# Nanobody mutations against an AbiTii domain-containing protein

An arginine projects from a helix of the target, a bacterial AbiTii domain-containing protein, with a lysine about one turn away on either side. The starting nanobody met this basic stripe with acidic side chains, while its CDR3 lay against neighbouring leucines.

Target sequence: MNNNRQNERLLVASEARASRLSPEALRFLATSEYLGKQLLPEPDLEWSPVIIGLCKAAEVEIVNRLIRPLAQQTVSLDLKDDREDKDIGRVTTFCANPDSKPPELGAVAHFLRTVTHSKNRRSTSKLMLTFLDLASNWTGSQWILDPQGLQQVAAKLSTEFRNKAAHIDEMSKEDYRRCKELVIGSEGILWKLDISVEGLK

Starting nanobody: QVQLQESGGGLVQAGGSLRLSCAASGTTSNIDEMGWYRQAPGKEREFVATITREGSTDYADSVKGRFTISRDNAKNTVYLQMNSLKPEDTAVYYCAVDRGILSGPDYWGQGTQVTVSS

Backbone model:
Amino acid sequence: MNNNRQNERLLVASEARASRLSPEALRFLATSEYLGKQLLPEPDLEWSPVIIGLCKAAEVEIVNRLIRPLAQQTVSLDLKDDREDKDIGRVTTFCANPDSKPPELGAVAHFLRTVTHSKNRRSTSKLMLTFLDLASNWTGSQWILDPQGLQQVAAKLSTEFRNKAAHIDEMSKEDYRRCKELVIGSEGILWKLDISVEGLK
Amino acid sequence: QVQLQESGGGLVQAGGSLRLSCAASGTTSNIDEMGWYRQAPGKEREFVATITREGSTDYADSVKGRFTISRDNAKNTVYLQMNSLKPEDTAVYYCAVDRGILSGPDYWGQGTQVTVSS
Repeated sequence: MNNNRQNERLLVASEARASRLSPEALRFLATSEYLGKQLLPEPDLEWSPVIIGLCKAAEVEIVNRLIRPLAQQTVSLDLKDDREDKDIGRVTTFCANPDSKPPELGAVAHFLRTVTHSKNRRSTSKLMLTFLDLASNWTGSQWILDPQGLQQVAAKLSTEFRNKAAHIDEMSKEDYRRCKELVIGSEGILWKLDISVEGLK
Repeated sequence: QVQLQESGGGLVQAGGSLRLSCAASGTTSNIDEMGWYRQAPGKEREFVATITREGSTDYADSVKGRFTISRDNAKNTVYLQMNSLKPEDTAVYYCAVDRGILSGPDYWGQGTQVTVSS
């Protein structure tokens, strides 16, 4: 808990961390910070706009660090493998045409879940087999492929925050605090992605 | 870098009072909000109270009317006055500071034990 932040050598340097994020993610975080600062004295107001920005920053970084490298490795492959699963289809479409709309958190979470839980589907999917090979070369491959690692955090961000914030459900300042911890906390997804997607070579 | 030092915990009988303090040192000019969280054994950490630099406060429903948060900006210190304590207030109380989204993660203190006997 607090000892982990004090005793570990995992120092989250604020400005060094910001310089490693994409411009798009930084714009979402900066917009969320601006709105959040206006809302800080108003805990009883509605907080979903800040939460949406946090979730979008995570989406951008997941796509940039996991899905774009996958697209580069699959550019020469004929990816026509899943018309019945729209979330896998969105990842496949993006990998076949990286200028198209990137997949959202939910689609990526579903893709990760399918890769890790469905032997039959991954064994017949060039996309999923390529992802496993790519991820095996990352220092954080265990966290990325663990059902209790990246998959769980992405699914939680999608279902508990992103989707709720996009619907009529109101979100509180405490929801914002929990989302902020998941996205940019010391064990947050942005930090974990940065240290996990490093080549062994 | 921010260092947090909590104090003021201890054992008190139900109905009693305690005052917790948390002093922040280091790079304190960019602290937007300071506050208190608590964690009872076997439970998840729970929000208790926060105060902004400008003095706006927020409280968990379970403590409204009994707890008062205050802040001394000159000393970078936040206080939690806890009155009418109940056994269910027993927990480790953690000080936390929020430096905003772009300033990195929040900082947390080491915690101070509060025990309310019946």

All structures and outcomes here came from computation, and no affinity was measured. Residues are numbered sequentially along each chain, not by an antibody scheme. The stripe comprises target Lys173, Arg177 and Lys180, and both chains have a Glu33. Each round mutated the best design so far, called the parent, and was compared with it.

1. Thr57 to Phe, in the binder's CDR2, was predicted to diminish binding. The threonine had only grazed target Pro43, and the variant could not be placed reliably on the target, so its contacts offered no explanation. The starting design remained the parent.

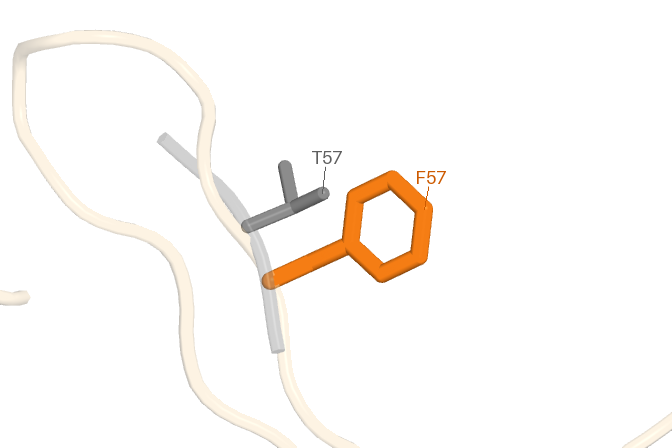
Thr57 to Phe, with no target residue near enough to draw; close-ups show old side chains in gray, new ones in orange and target residues in blue. Dashes in these pictures mark polar contacts in a single prediction; a bond that most other predictions lack is treated as absent in the text.

2. Asp32 to Leu, in CDR1, was predicted to boost binding. The aspartate had formed a salt bridge with target Lys37 and rested against target Leu40. Leucine gave up the charge pair but lay against both residues, and binder Tyr107 gained a contact with target Asn7. A lysine's stem is hydrocarbon, so this patch may suit a nonpolar partner better than a carboxylate. Leu32 was carried forward.

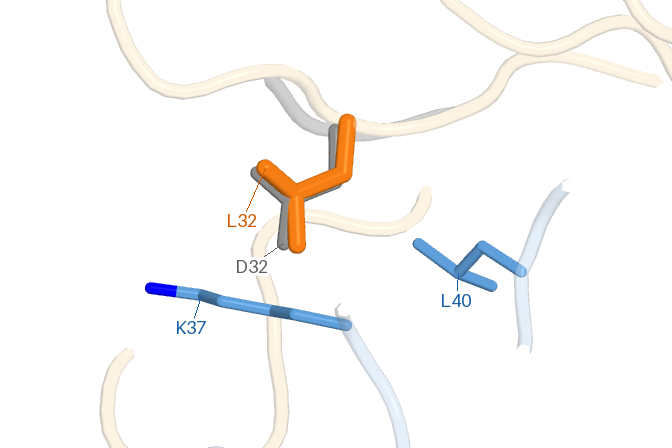
Asp32 to Leu beside target Lys37 and Leu40.

3. Thr57 to Phe, now on the Leu32 parent, gave a design predicted to bind more weakly. Like the threonine, the ring only brushed target Pro43. It found no new surface to cover, though that alone did not explain the loss. Thr57 stayed.

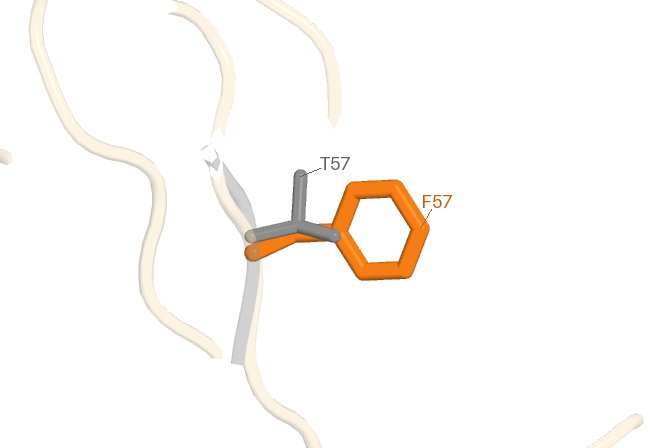
Thr57 to Phe, with no target residue within drawing range.

4. With Ser103 to Ala and Tyr107 to Asn, both in CDR3, the nanobody was predicted to bind more tightly. Alanine kept the serine's marginal contact with target Ser14 and Glu33. Asparagine lost the tyrosine's contact with target Asn7 and found no stable partner. These contacts did not account for the gain, and neither mutation could be credited alone. Both entered the parent.

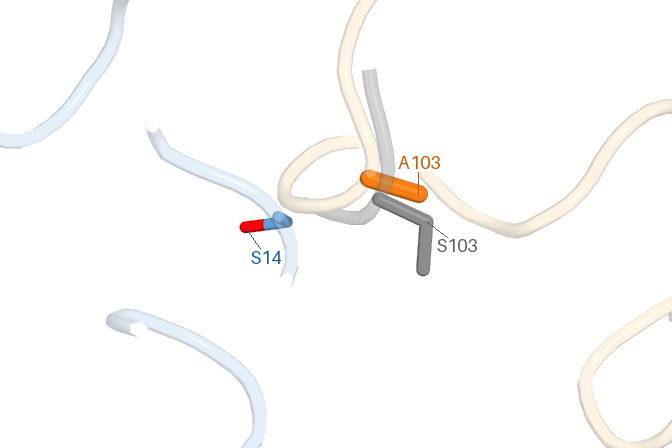
Ser103 to Ala near target Ser14.

5. Glu33 to Met in CDR1, together with Asp58 to Val in CDR2, was predicted to diminish binding sharply. Binder Glu33 had paired with target Lys173, while Asp58 had paired with target Arg177 and leaned against Pro43. The variant had no dependable binding pose. Removing both negative charges probably left the basic stripe poorly matched, but their shares could not be separated here. The pair was discarded.

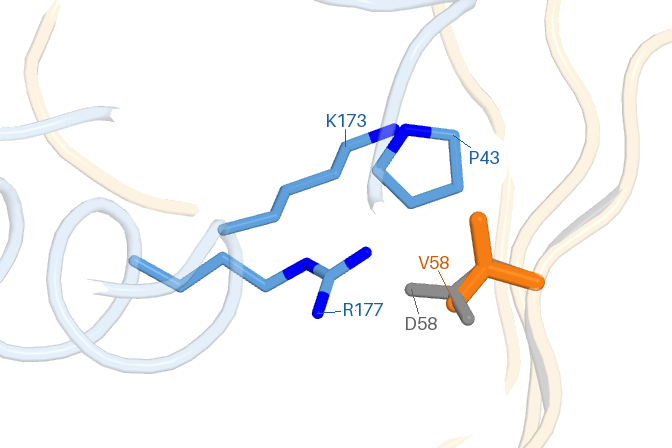
Asp58 to Val, overlaid on the parent's pose, with target Pro43, Lys173 and Arg177.

6. Ile101 to Lys and Asp106 to Gln, both in CDR3, produced a design predicted to bind far more weakly. Ile101 had nestled among target Leu29, Ser32, Glu33, Leu54, Tyr176, Lys180 and Ile184, with its backbone hydrogen-bonded to target Glu33. Asp106 had formed a salt bridge with target Lys180. No trustworthy pose emerged for the variant. A charge in the largely hydrophobic pocket, the missing salt bridge, or both could have been responsible. Neither mutation was kept.

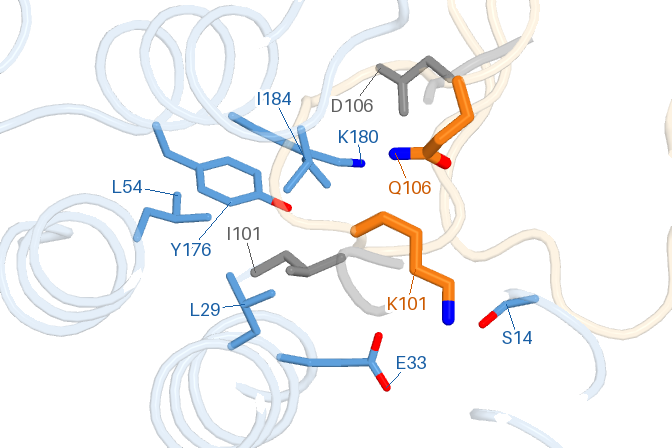
Ile101 to Lys and Asp106 to Gln, overlaid on the parent's pose, with target Leu29, Leu54, Lys180 and Ile184 among the residues drawn.

7. Asp58 to Glu was predicted to weaken binding. The longer CDR2 side chain paired with target Lys173, abandoning Arg177 and Pro43. In CDR3, Gly100 gained a backbone hydrogen bond to target Lys180, while Ile101 lost contact with that lysine. Since the charge was unchanged, reach seemed to matter, with aspartate the better length for the arginine. Asp58 was retained.

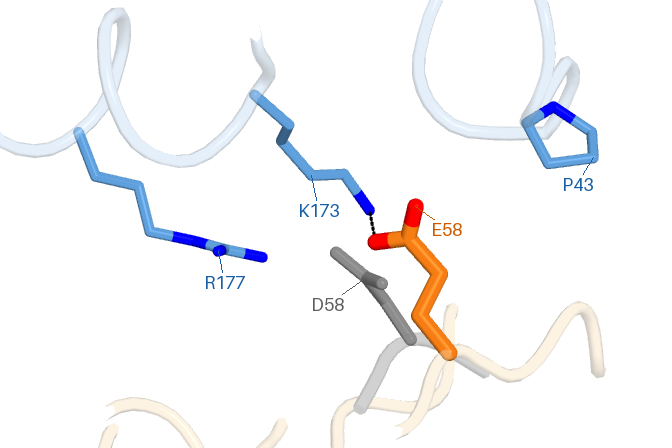
Asp58 to Glu with target Pro43, Lys173 and Arg177.

8. Leu32 to Asp, restoring the original CDR1 residue, brought a large predicted loss of binding. The salt bridge to target Lys37 returned, contact with Leu40 persisted, and binder Ser56 gained a hydrogen bond to the backbone of target Pro41. Those polar gains apparently did not repay the cost of stripping water from a carboxylate beside a leucine. The result agreed in direction with round 2, and Leu32 stayed.

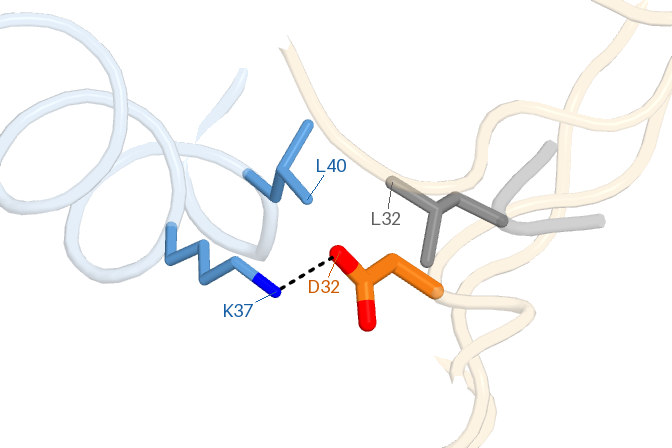
Leu32 to Asp beside target Lys37 and Leu40.

9. Binder Glu33 to Trp was predicted to diminish binding greatly. The indole lay against target Leu40 and Arg177, but the salt bridge to Lys173 was gone. Binder Ser56 and Asp58 also lost their contacts with target Pro41 and Pro43. New hydrogen bonds, from binder Tyr37 to target Glu174 and from the Gly100 backbone to target Lys180, evidently did not compensate. The parent was unchanged.

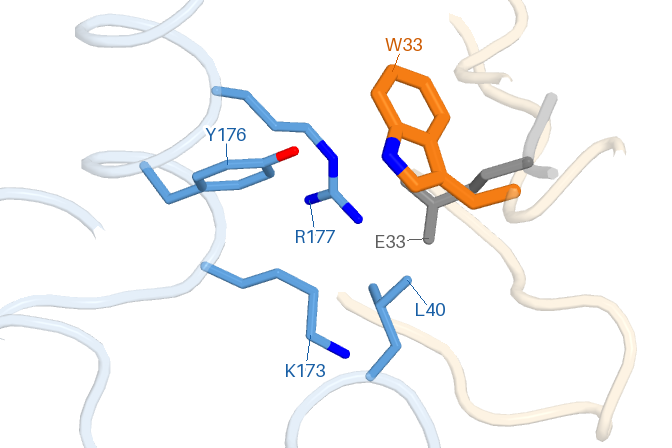
Binder Glu33 to Trp with target Leu40, Lys173, Tyr176 and Arg177.

10. With binder Glu33 to Leu, the nanobody was predicted to bind much more weakly. Leucine could not replace the salt bridge to target Lys173, and the modelled complex was too uncertain to read. As this side chain is much smaller than tryptophan, the lost charge looked a likelier common cause than bulk. The glutamate was kept.

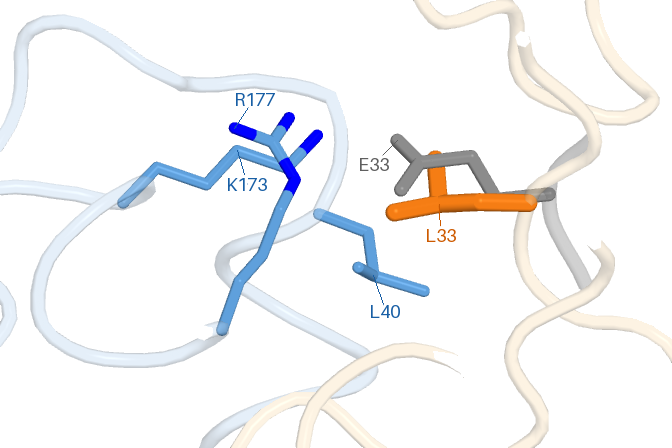
Binder Glu33 to Leu, overlaid on the parent's pose, with target Leu40, Lys173 and Arg177.

11. Ile101 to His cut predicted binding steeply. The isoleucine had filled the pocket around target Leu29, Leu54, Tyr176 and Ile184, whereas the histidine variant yielded no reliable pose. A flat, polar ring probably suited that pocket less well than a branched aliphatic group, a reading consistent with the lysine variant in round 6. Ile101 remained.

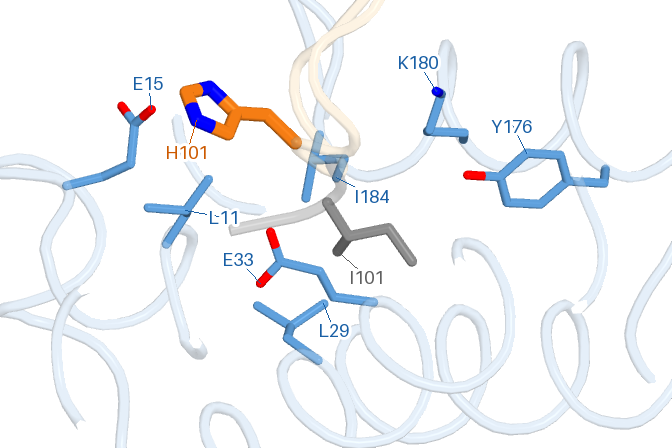
Ile101 to His with target residues including Leu29, Tyr176, Lys180 and Ile184.

12. Asp98 to Gln and Gly100 to Tyr, both in CDR3, left predicted binding about the same. Position 98 traded a salt bridge with target Lys180 for a hydrogen bond to Tyr176. Tyr100 lay against target Glu33, which the glycine had scarcely reached. The nanobody shifted, bringing its Glu54, Asp58 and Ile101 against target Pro41, Lys173 and Gly36, respectively. Binder Tyr37 lost target Arg177, and Asp58 lost Pro43. Gains and losses may have cancelled, and the parent stood.

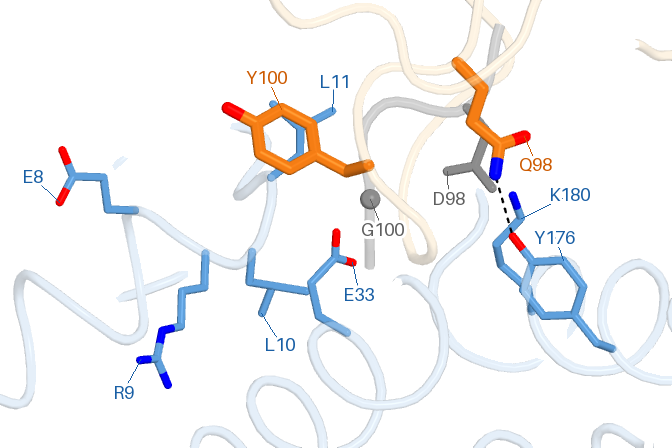
Asp98 to Gln and Gly100 to Tyr with target residues including Glu33, Tyr176 and Lys180.

13. Thr50 to Ala, in CDR2, was predicted to boost binding. The threonine had hydrogen-bonded to target Arg177, which alanine hardly reached, and the hydrogen bond from binder Tyr37 to that arginine also disappeared. In the resulting design, however, binder Glu33 paired with Arg177 as well as Lys173. The smaller residue may have given the arginine room to exchange neutral partners for a charged one. Ala50 joined the parent.

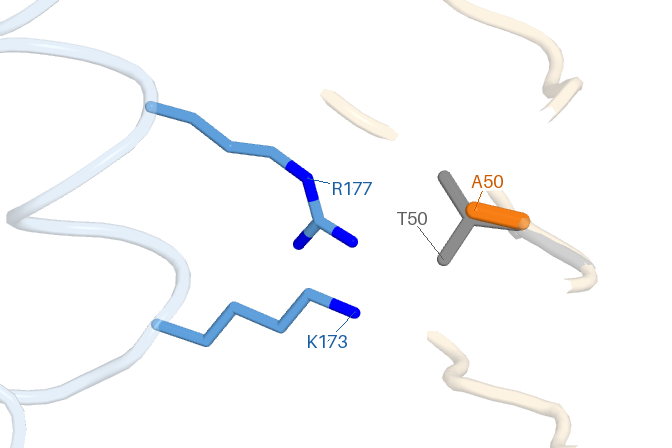
Thr50 to Ala with target Lys173 and Arg177.

14. Gly100 to Asp, in CDR3, was predicted to diminish binding severely. The glycine had only skirted target Glu33 and Lys180. Aspartate formed a salt bridge with target Lys37 but pressed its negative charge close to target Glu33. Binder Arg99 gained a backbone hydrogen bond to target Lys180, and Ile101 lost contact with that lysine. Repulsion was a plausible cause, since neutral tyrosine had been tolerated here, albeit alongside another mutation. Gly100 stayed.

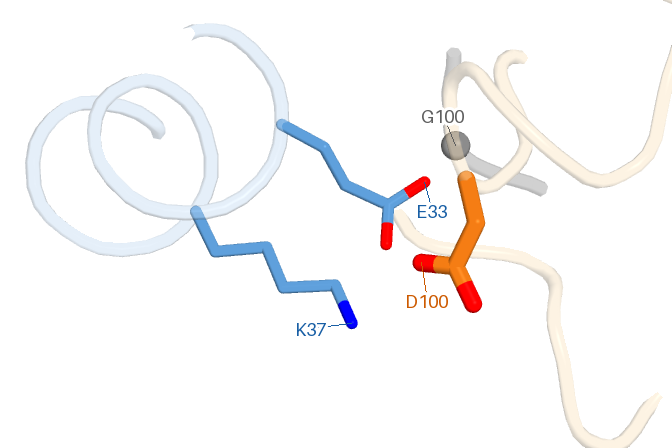
Gly100 to Asp with target Glu33 and Lys37.

15. Gly104 to Leu, also in CDR3, gave a nanobody predicted to bind more weakly. The glycine had lightly touched target Ile184, and leucine merely grazed target Arg17. Binder Pro105 lost its contact with target Gly185, while Asp106 moved away from the like charge of target Glu181. The leucine seemed to disturb the loop without gaining useful packing, and it was dropped.

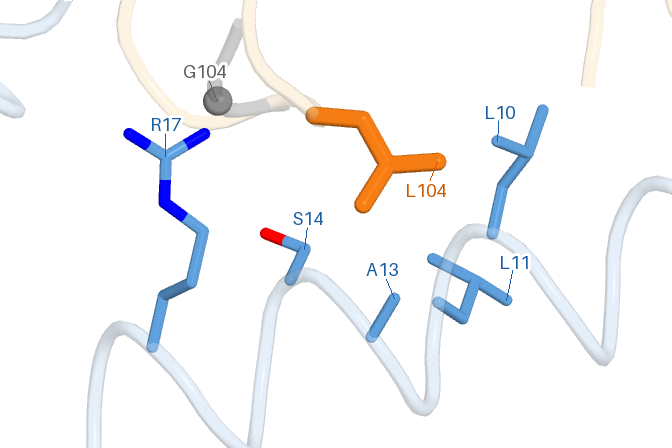
Gly104 to Leu with target residues including Ser14 and Arg17.

16. Binder Glu33 to Trp, this time on the Ala50 parent, was predicted to weaken binding markedly. The ring again rested against target Leu40 and Arg177, now at the expense of salt bridges to both Lys173 and Arg177. Binder Asp58 also lost target Pro43. Aromatic packing appeared to be no substitute for the charge, so the glutamate remained.

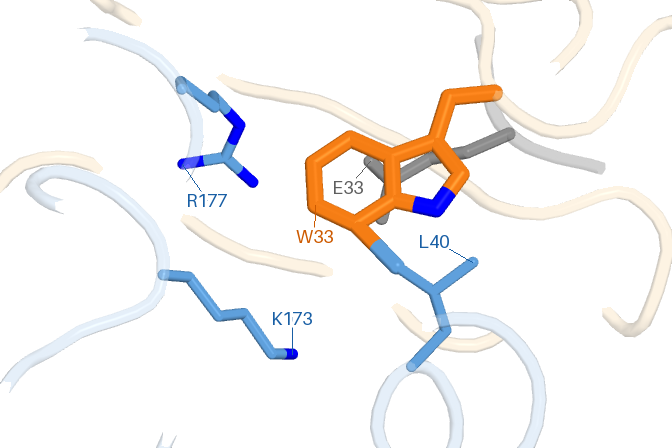
Binder Glu33 to Trp with target Leu40, Lys173 and Arg177.

17. For Asp58 to Met, the prediction was much weaker binding. Methionine kept contact with target Pro43 and reached Lys173, but could not form the salt bridge to Arg177. Binder Tyr37 and Asp98 gained hydrogen bonds to target Arg177 and Tyr176, respectively. Taken with round 7, this suggested that position 58 needed both negative charge and short reach. Asp58 was kept.

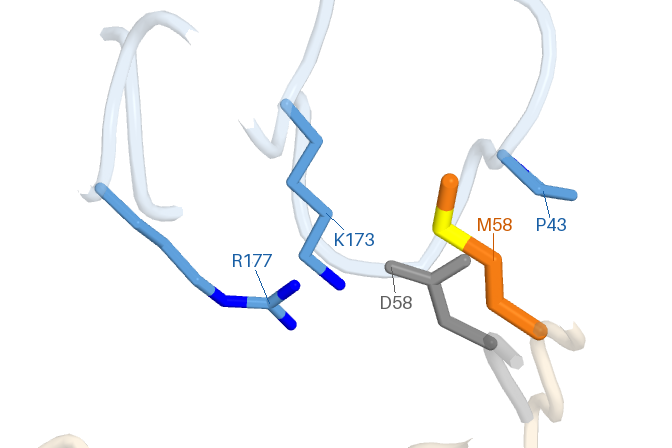
Asp58 to Met with target Pro43, Lys173 and Arg177.

18. Gly104 to Phe made no appreciable difference to predicted binding. The ring settled against target Leu21 and Ile184, while binder Ile101 lost contact with target Lys180. Unlike leucine, phenylalanine found hydrophobic partners, which may have offset the cost of replacing the glycine. The parent was left as it was.

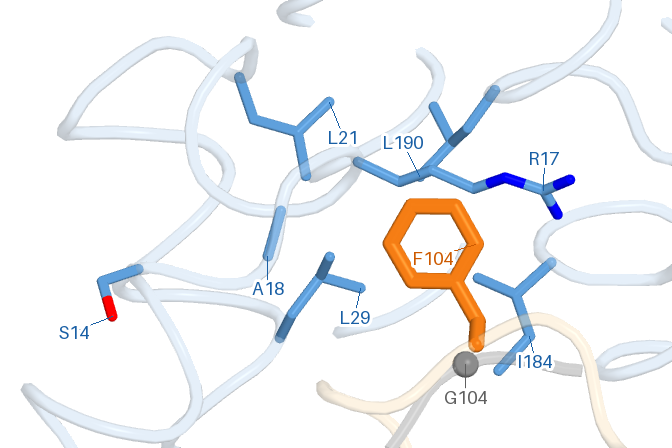
Gly104 to Phe with target residues including Arg17, Leu21 and Ile184.

The best design overall came from round 13 and carried Asp32 to Leu, Thr50 to Ala, Ser103 to Ala and Tyr107 to Asn. Its interface was modelled with confidence, and it was predicted to bind far more tightly than the starting nanobody.

Final nanobody: QVQLQESGGGLVQAGGSLRLSCAASGTTSNILEMGWYRQAPGKEREFVAAITREGSTDYADSVKGRFTISRDNAKNTVYLQMNSLKPEDTAVYYCAVDRGILAGPDNWGQGTQVTVSS

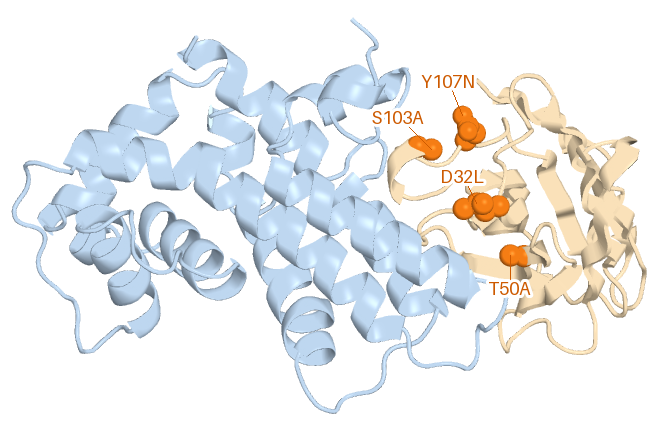
The final complex, with the target in pale blue, the binder in pale orange and side chains that differ from the start as orange spheres.

Against this target, the predictions favored acidic residues along the basic stripe: binder Glu33 facing target Lys173 and Arg177, and the short Asp58 facing Arg177, with a small alanine at binder position 50. Binder Asp98 and Asp106 paired with target Lys180, although neither was mutated alone and Asp98 was replaceable in one combination.

Elsewhere they favored aliphatic side chains: binder Ile101 in the pocket around target Leu29 and Leu54, and Leu32 against target Lys37 and Leu40. Binder Leu102 beside target Leu29 and Ala30, and Phe47 against target Glu174 and Arg177, also formed part of the interface but went untested. Ala103 and Asn107 were supported only as a pair.

The predictions disfavored hydrophobic replacements at binder positions 33 and 58, a longer acid at 58, a polar residue at 101, and aspartate at 32 or 100 even when it formed a salt bridge. Added bulk at 57 or 104 brought no predicted benefit.